# Mutating a minibinder against a bacterial nucleotidyltransferase

The target is a bacterial nucleotidyltransferase.

Target sequence: MRDTKERLQDMLEAIAAIERYSNRDRSTFEQDELLQVWFLYHLQIIGEAARALPKEVRALAPDIPWPKIIGMRNVLVHGYFAVDKDIVWEAVTRDIPTLKFALEGLLKKLEQLGYGG

Starting binder sequence: GIEERMEELRKKYSRLLGLQQKAFKLKDEGNEEELLKLFEEVVEETGDSEGENENEEIDRRYNKSLKKIVRKLHKLYEEYFALQEELKELKRRQ

Predicted starting complex, target first:
Amino acid sequence: MRDTKERLQDMLEAIAAIERYSNRDRSTFEQDELLQVWFLYHLQIIGEAARALPKEVRALAPDIPWPKIIGMRNVLVHGYFAVDKDIVWEAVTRDIPTLKFALEGLLKKLEQLGYGG
Amino acid sequence: GIEERMEELRKKYSRLLGLQQKAFKLKDEGNEEELLKLFEEVVEETGDSEGENENEEIDRRYNKSLKKIVRKLHKLYEEYFALQEELKELKRRQ
């Protein structure tokens, strides 16, 4: 139970790191290789933390596309810094805000069900 | 100079990314012997020995190592961004 809440908090912290620089425009993102890697790095941390969640916990939030989220762990392997910029940009600008809201809801649900930490 | 420091930071960034990829691979393989070596490499590269406990479970040490890499990455990126802005300002004066 402690590990479950810690994993969700790790995901939210990685989201916060992404959000710190997500107000940059597409042109800036395409020209800043380290920003691309910054986003990718934290997307992979989110995927790793999601993979570590128990199946029973993931079932409490079935609207989260867990296979997609877990799969983010593998994006860097494809690229060796040759990142698919469209995938990363869409994840950062579209998927992350939705995931943030859903994870906050899951954390509250765990607290209501007695998953105290 | 600024550009030289930025290149040094880029190299450190690349090494941290390599450690993260190595960690994922070793974890997937269940290679605990090599993971123990990785934990020491992370301490050396990040300069962060906080919370190291050789008697702790491998999974907890693994997660702590990933967190050390992320914290170092944050520091490196903040410095790099500041240098980027300084370089832009110098080029405007030319």
């Amino acid at each position: 139970m402690r590990d479950t809440k810690e994993r969700l908090q790790d995901m939210l912290e990685a989201i916060a790191a992404i959000e710190r620089y997500s107000n940059r425009d597409r042109s800036t993102f395409e020209q800043d290789e380290l920003l691309q890697v910054w986003f990718l790095y934290h997307l992979q941390i989110i995927g790793e933390a999601a993979r570590a969640l128990p199946k029973e916990v993931r079932a409490l939030a079935p609207d989260i596309p867990w296979p997609k989220i877990i799969g983010m762990r593998n994006v860097l392997v494809h690229g060796y810094f040759a990142v698919d910029k469209d995938i990363v940009w869409e994840a950062v600008t579209r998927d992350i805000p939705t995931l943030k809201f859903a994870l906050e809801g899951l954390l509250k649900k765990l607290e209501q069900l007695g998953y105290g930490g | 100079g600024i550009e030289e420091r930025m290149e040094e930071l880029r190299k450190k960034y690349s090494r941290l990314l390599g450690l993260q990829q190595k960690a994922f691979k070793l974890k997937d393989e269940g290679n605990e012997e090599e993971l123990l070596k990785l934990f020491e490499e992370v301490v050396e590269e990040t300069g962060d020995s906080e919370g190291e406990n050789e008697n702790e479970e491998i999974d907890r040490r693994y997660n702590k190592s990933l967190k050390k890499i992320v914290r170092k990455l944050h520091k490196l990126y903040e410095e790099y961004f500041a240098l980027q802005e300084e370089l832009k300002e110098l080029k405007r004066r030319q």

Every structure and effect described here comes from a model's assessment of the predicted interface, not from measurement.

## Step 1

What happens when binder Tyr77, on helix 3, changes to Phe?

Prediction: The mutant far outperforms the start in silico and becomes the running best. Removing the hydroxyl costs a hydrogen bond to target Asp32. The ring stays against target Leu34 and Trp38 but trades Tyr21 and Leu35 for Val37, suggesting that it settles better into this hydrophobic patch once freed from Asp32.

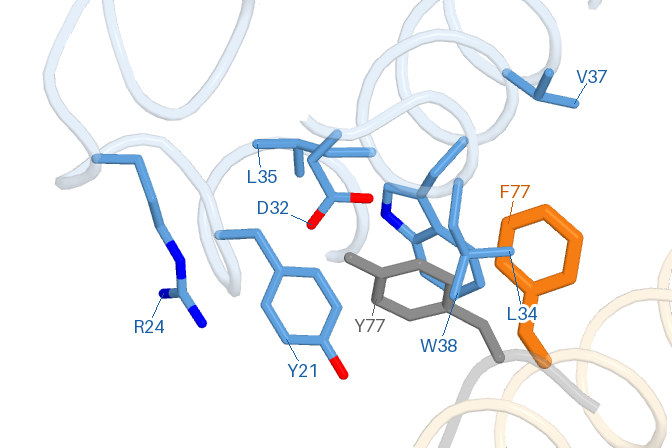
Tyr77 to Phe, with the old side chain gray, the new one orange, and target residues including Asp32, Leu34, Val37 and Trp38 blue. These views use one predicted model apiece and draw its polar contacts as dashes; a bond that most other predictions lack is treated as absent in the text.

## Step 2

How does the binder fare with Arg10 to His, Tyr13 to Leu and Gln20 to Met, all on helix 1?

Prediction: Together they are predicted to diminish binding greatly, and are dropped. In the running best, Arg10 forms a salt bridge with target Glu33, Tyr13 rests on target Leu34 and Val37, and Gln20 hydrogen-bonds to target Gln44. The mutant cannot be placed reliably, so its contacts are unknown and no single mutation can be blamed.

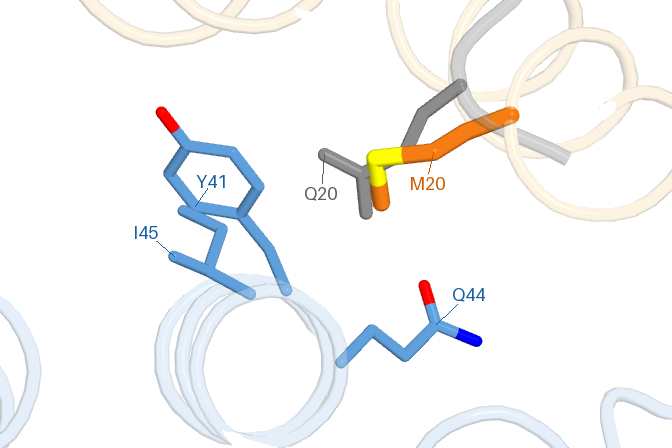
Gln20 to Met, with target Tyr41, Gln44 and Ile45.

## Step 3

What does Phe24 to Tyr do on binder helix 1?

Prediction: It underperforms in silico, so Phe stays. Phe lies against target Gln44, Glu48 and Arg73, whereas Tyr loses Gln44. Packing between binder Tyr62 and target Glu48 also disappears, so accommodating the hydroxyl may disturb the neighbours.

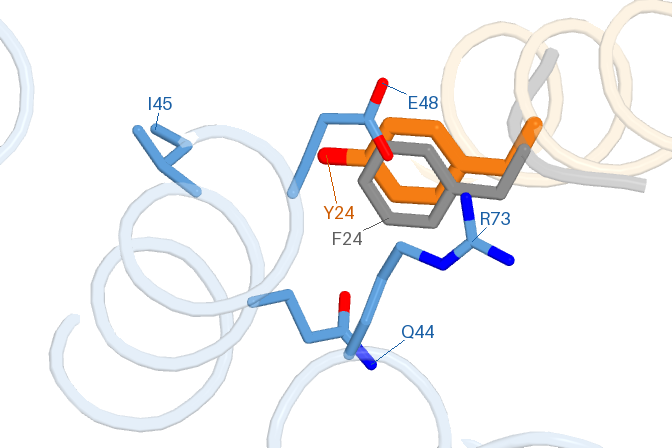
Phe24 to Tyr, beside target Gln44, Glu48 and Arg73.

## Step 4

How does Asn63 to Ile, on binder helix 3, compare with the running best?

Prediction: Binding is predicted to diminish, and Ile is set aside. Asn only grazes target Arg7, while Ile packs against it. That added contact does not explain the decline.

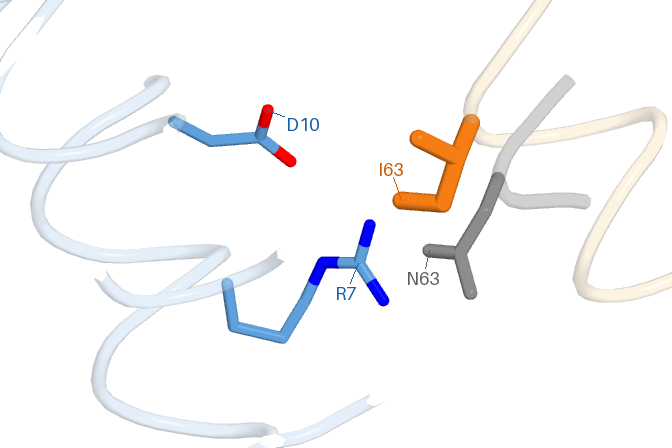
Asn63 to Ile, near target Arg7 and Asp10.

## Step 5

What about Asn63 to Trp at the same site?

Prediction: This mutation is predicted to boost binding and is carried forward. Like Ile, Trp meets target Arg7, but it also reaches Glu48 and Ala49. The broad indole probably helps by spanning a gap that smaller side chains cannot.

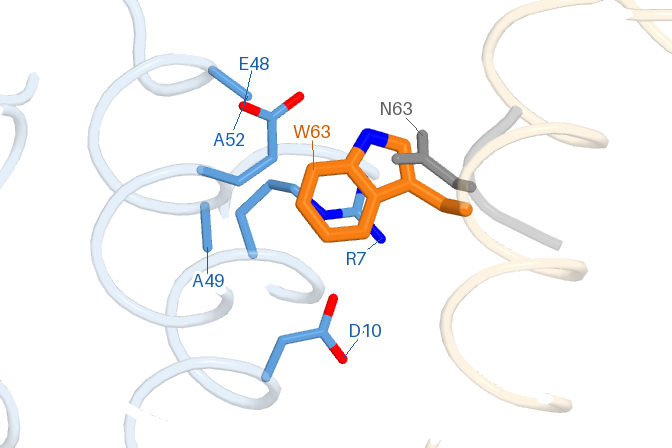
Asn63 to Trp, with target Arg7, Glu48 and Ala49.

## Step 6

What follows from Ser14 to Tyr on binder helix 1?

Prediction: Modelled binding is about the same, so Ser remains. Ser only brushes target Phe81, while Tyr packs against target Glu33, Tyr80 and Phe81 and hydrogen-bonds to Glu33. More contacts do not necessarily make a better design.

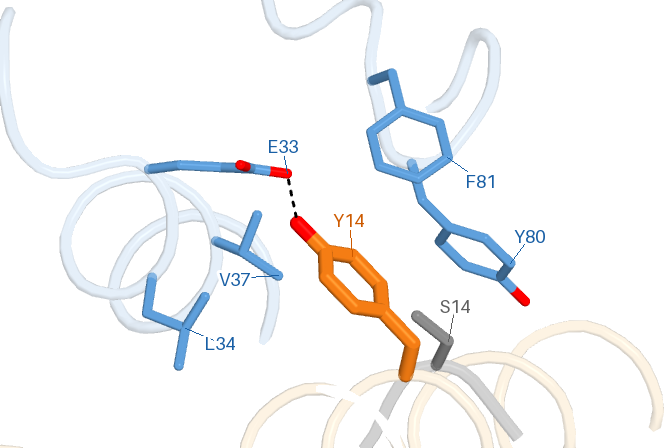
Ser14 to Tyr, beside target Glu33, Tyr80 and Phe81.

## Step 7

How does the binder respond to Asp28 to Glu on helix 1, with Ile69 to Val and Gln84 to Arg on helix 3?

Prediction: The variant roughly ties the running best in silico and is not kept. Asp28 pairs with target Arg51 and Arg73, but Glu holds only Arg73. Val69 preserves the contact with target Tyr41, and Arg84 turns a hydrogen bond with target Asp32 into a salt bridge. These changes may cancel, or each may matter little.

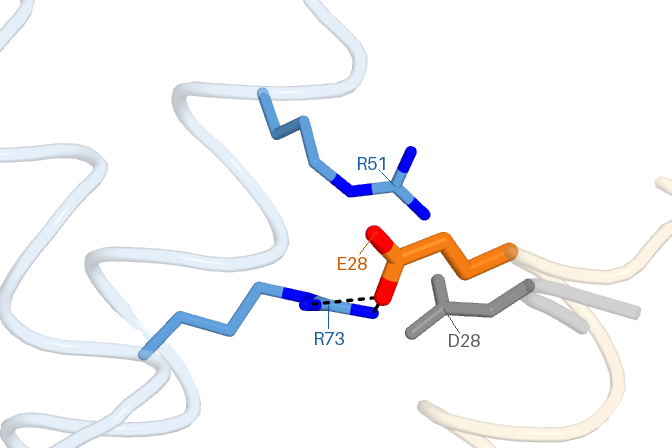
Asp28 to Glu, with target Arg51 and Arg73.

## Step 8

What if binder Asp28 changes to Gln alone?

Prediction: Predicted binding holds steady, and Asp stays. The neutral amide replaces the salt bridges to target Arg51 and Arg73 with a hydrogen bond to Arg73, so a negative charge here appears dispensable.

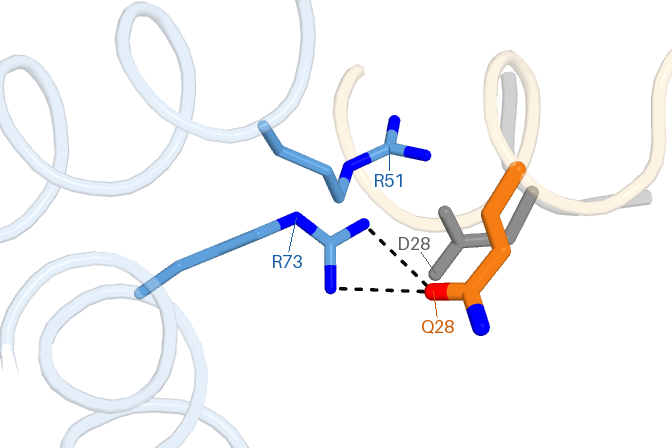
Asp28 to Gln, near target Arg51 and Arg73.

## Step 9

What is the effect of Phe24 to Lys on binder helix 1?

Prediction: Lys is predicted to diminish binding and is discarded. It retains Phe's contacts with target Glu48 and Arg73 but, like Tyr, loses Gln44. A flat, nonpolar ring seems to cover this surface better than a flexible, charged chain.

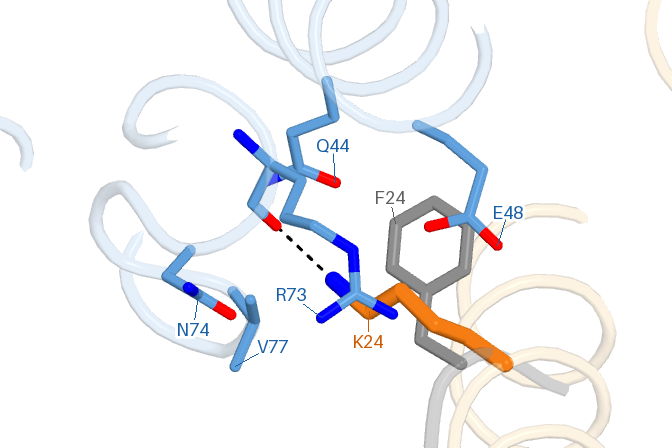
Phe24 to Lys, with target Gln44, Glu48 and Arg73.

## Step 10

How does Lys67 to Arg fare on binder helix 3?

Prediction: It makes little difference in silico, and Lys is retained. Arg keeps the salt bridge to target Asp10 and adds one to Glu6. Both side chains sit near the positive charge of target Arg7, which may limit their benefit.

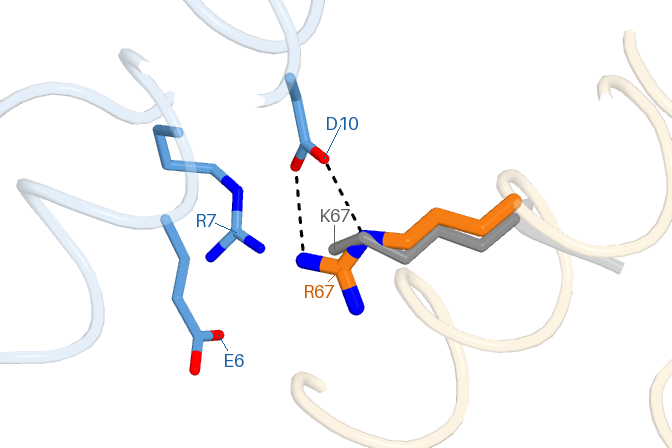
Lys67 to Arg, beside target Glu6, Arg7 and Asp10.

## Step 11

What comes of combining Tyr13 to Ile on binder helix 1 with His74 to Glu and Phe77 to His on helix 3?

Prediction: The combination outperforms the running best in silico and replaces it. Ile13 keeps target Leu34 but gives up target Phe81. Glu74 preserves the packing with target Trp38 and the hydrogen bond to His42, and now packs against His42 too.

His77 retains Phe's contacts with target Leu34 and Trp38, adds Val37 and Tyr41, and hydrogen-bonds to Tyr41 and the Leu34 backbone. A compact ring that both packs and makes polar contacts plausibly suits this patch, but the gain cannot be assigned to any one mutation.

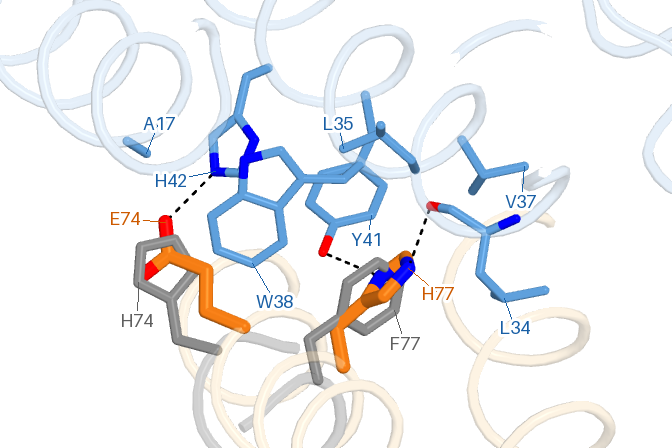
Phe77 to His and His74 to Glu, with target Leu34, Val37, Trp38, Tyr41 and His42.

## Step 12

What does Trp63 to Glu do on binder helix 3?

Prediction: Glu underperforms in silico, leaving Trp in place. It makes a salt bridge with target Arg7 but forfeits the ring's packing across Arg7, Glu48 and Ala49. Coverage appears to be worth more here than charge pairing.

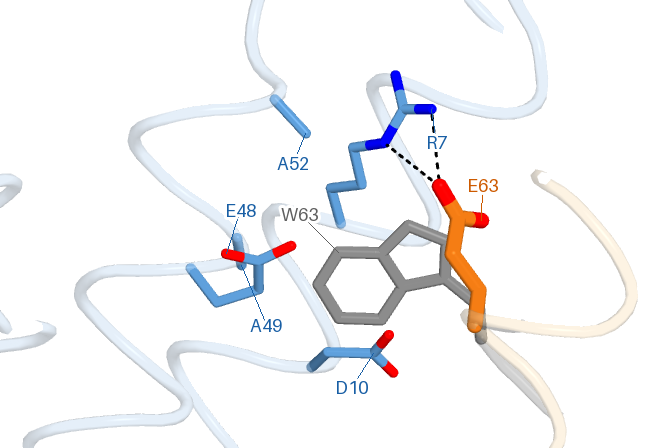
Trp63 to Glu, near target Arg7, Glu48 and Ala49.

## Step 13

How do Ile13 to Val, Gln20 to Arg and Phe24 to Val act together on binder helix 1?

Prediction: They are predicted to diminish binding sharply, and none is kept. Val13 still touches target Leu34. Arg20 keeps a hydrogen bond to target Gln44 but loses the one to the Tyr41 backbone, along with packing against Ile45. Val24 scarcely reaches target Glu48 and Arg73. Losing Phe24 probably contributes, given steps 3 and 9, though its share is not isolated.

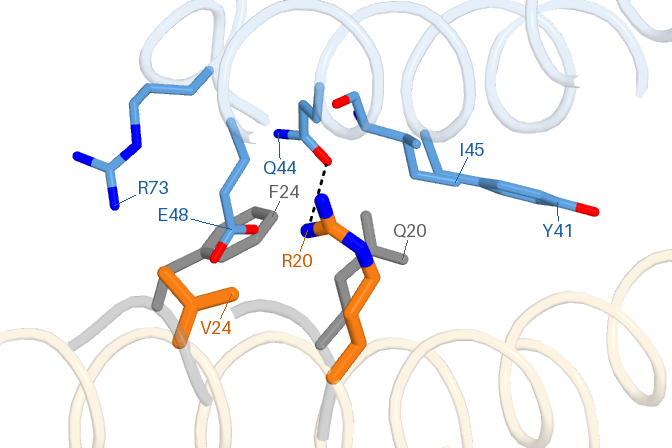
Gln20 to Arg and Phe24 to Val, with target Tyr41, Gln44, Ile45, Glu48 and Arg73.

## Step 14

What results from Arg60 to Tyr on binder helix 3?

Prediction: Computed binding is essentially unchanged, so Arg stays. Tyr rests against target Asp3, giving up salt bridges to Asp3 and Glu6 while removing a like charge from beside target Arg2. Lost attraction and relieved repulsion may balance.

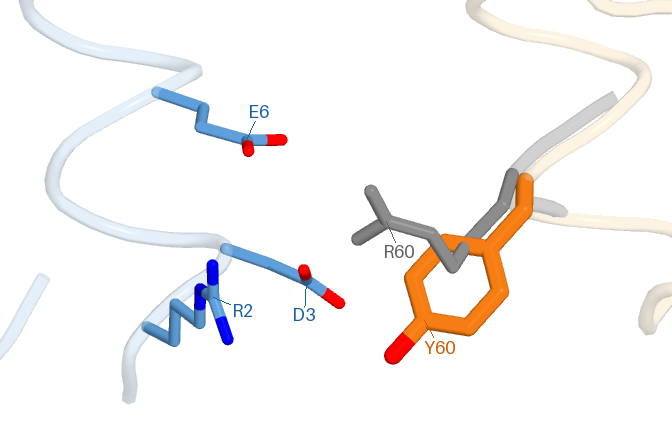
Arg60 to Tyr, beside target Arg2, Asp3 and Glu6.

## Step 15

How does Lys67 to His, on binder helix 3, compare?

Prediction: The two are about level in silico, and Lys remains. His swaps the salt bridge with target Asp10 for a hydrogen bond and packing, and avoids the repulsion from target Arg7. Several ways of engaging Asp10 seem to serve equally.

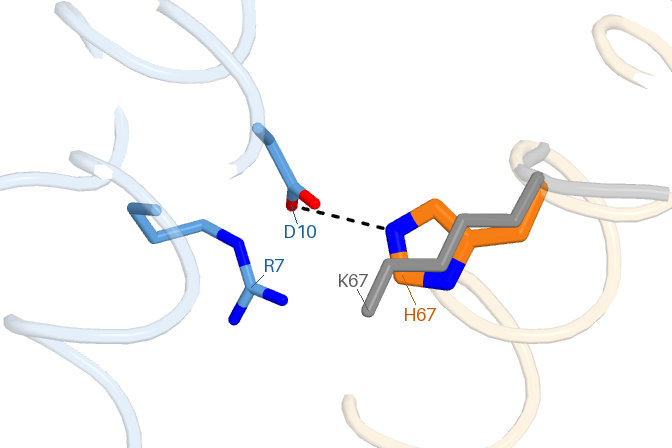
Lys67 to His, with target Arg7 and Asp10.

## Step 16

What happens with Leu73 to Ile on binder helix 3?

Prediction: The mutant underperforms in silico and is dropped. Both isomers touch target Tyr41, but binder His77 loses contact with target Val37. Branching next to the backbone may fit this helical position less well and shift nearby packing.

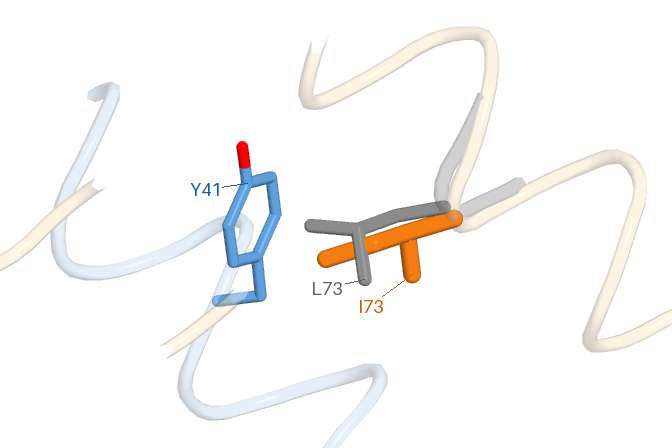
Leu73 to Ile, beside target Tyr41.

## Step 17

What about Leu73 to Met at that position?

Prediction: Predicted binding hardly moves, so Leu is kept. Met likewise lies against target Tyr41. Neither Met nor Leu branches next to the backbone, which fits the explanation suggested for Ile.

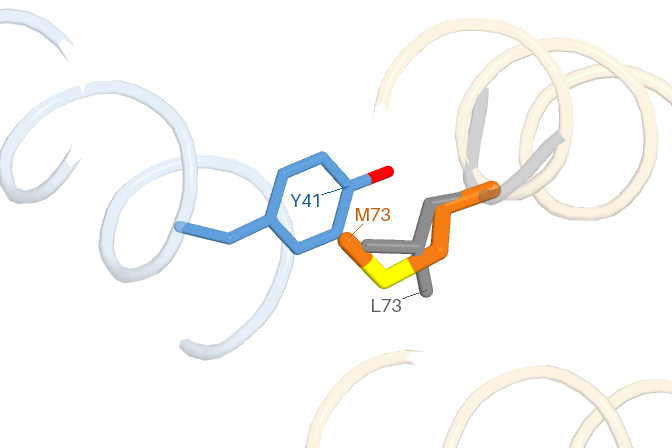
Leu73 to Met, beside target Tyr41.

## The overall best design

The design from step 11 far outperforms the start in silico. Relative to the start, it carries Tyr13 to Ile, Asn63 to Trp, His74 to Glu and Tyr77 to His, the last by way of Phe.

Final binder sequence: GIEERMEELRKKISRLLGLQQKAFKLKDEGNEEELLKLFEEVVEETGDSEGENENEEIDRRYWKSLKKIVRKLEKLHEEYFALQEELKELKRRQ

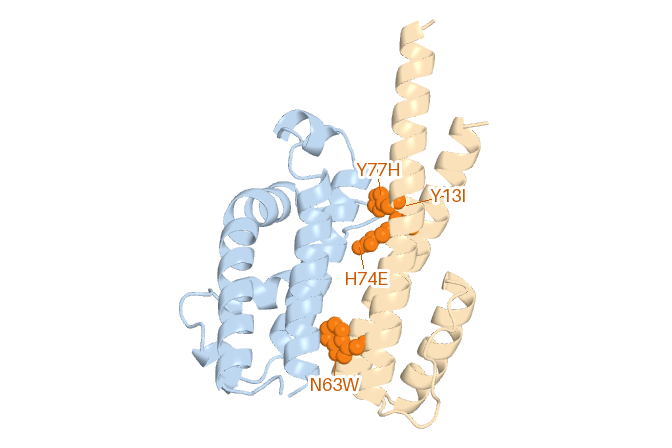
The final complex, with the target pale blue, the binder pale orange and side chains that differ from the start as orange spheres.

## What this target wants from a binder

The predictions favor well-fitted rings on binder helices 1 and 3. They prefer Phe at position 24, over target Gln44, Glu48 and Arg73, and Trp at 63, spanning target Arg7, Glu48 and Ala49. At 77, facing target Leu34 and Trp38, they strongly prefer Phe to Tyr, and His does better still when accompanied by binder Ile13 and Glu74.

Around target Tyr41, they favor Leu or Met at binder position 73. Binder Gln20 also looks worth keeping for its hydrogen bonds, although it is only replaced alongside other mutations. Binder positions 14, 28, 60 and 67 tolerate the alternatives tried, without a predicted gain.

The predictions argue against Tyr or Lys at 24, Ile or Glu at 63, Ile at 73, and the combined helix 1 mutations of steps 2 and 13.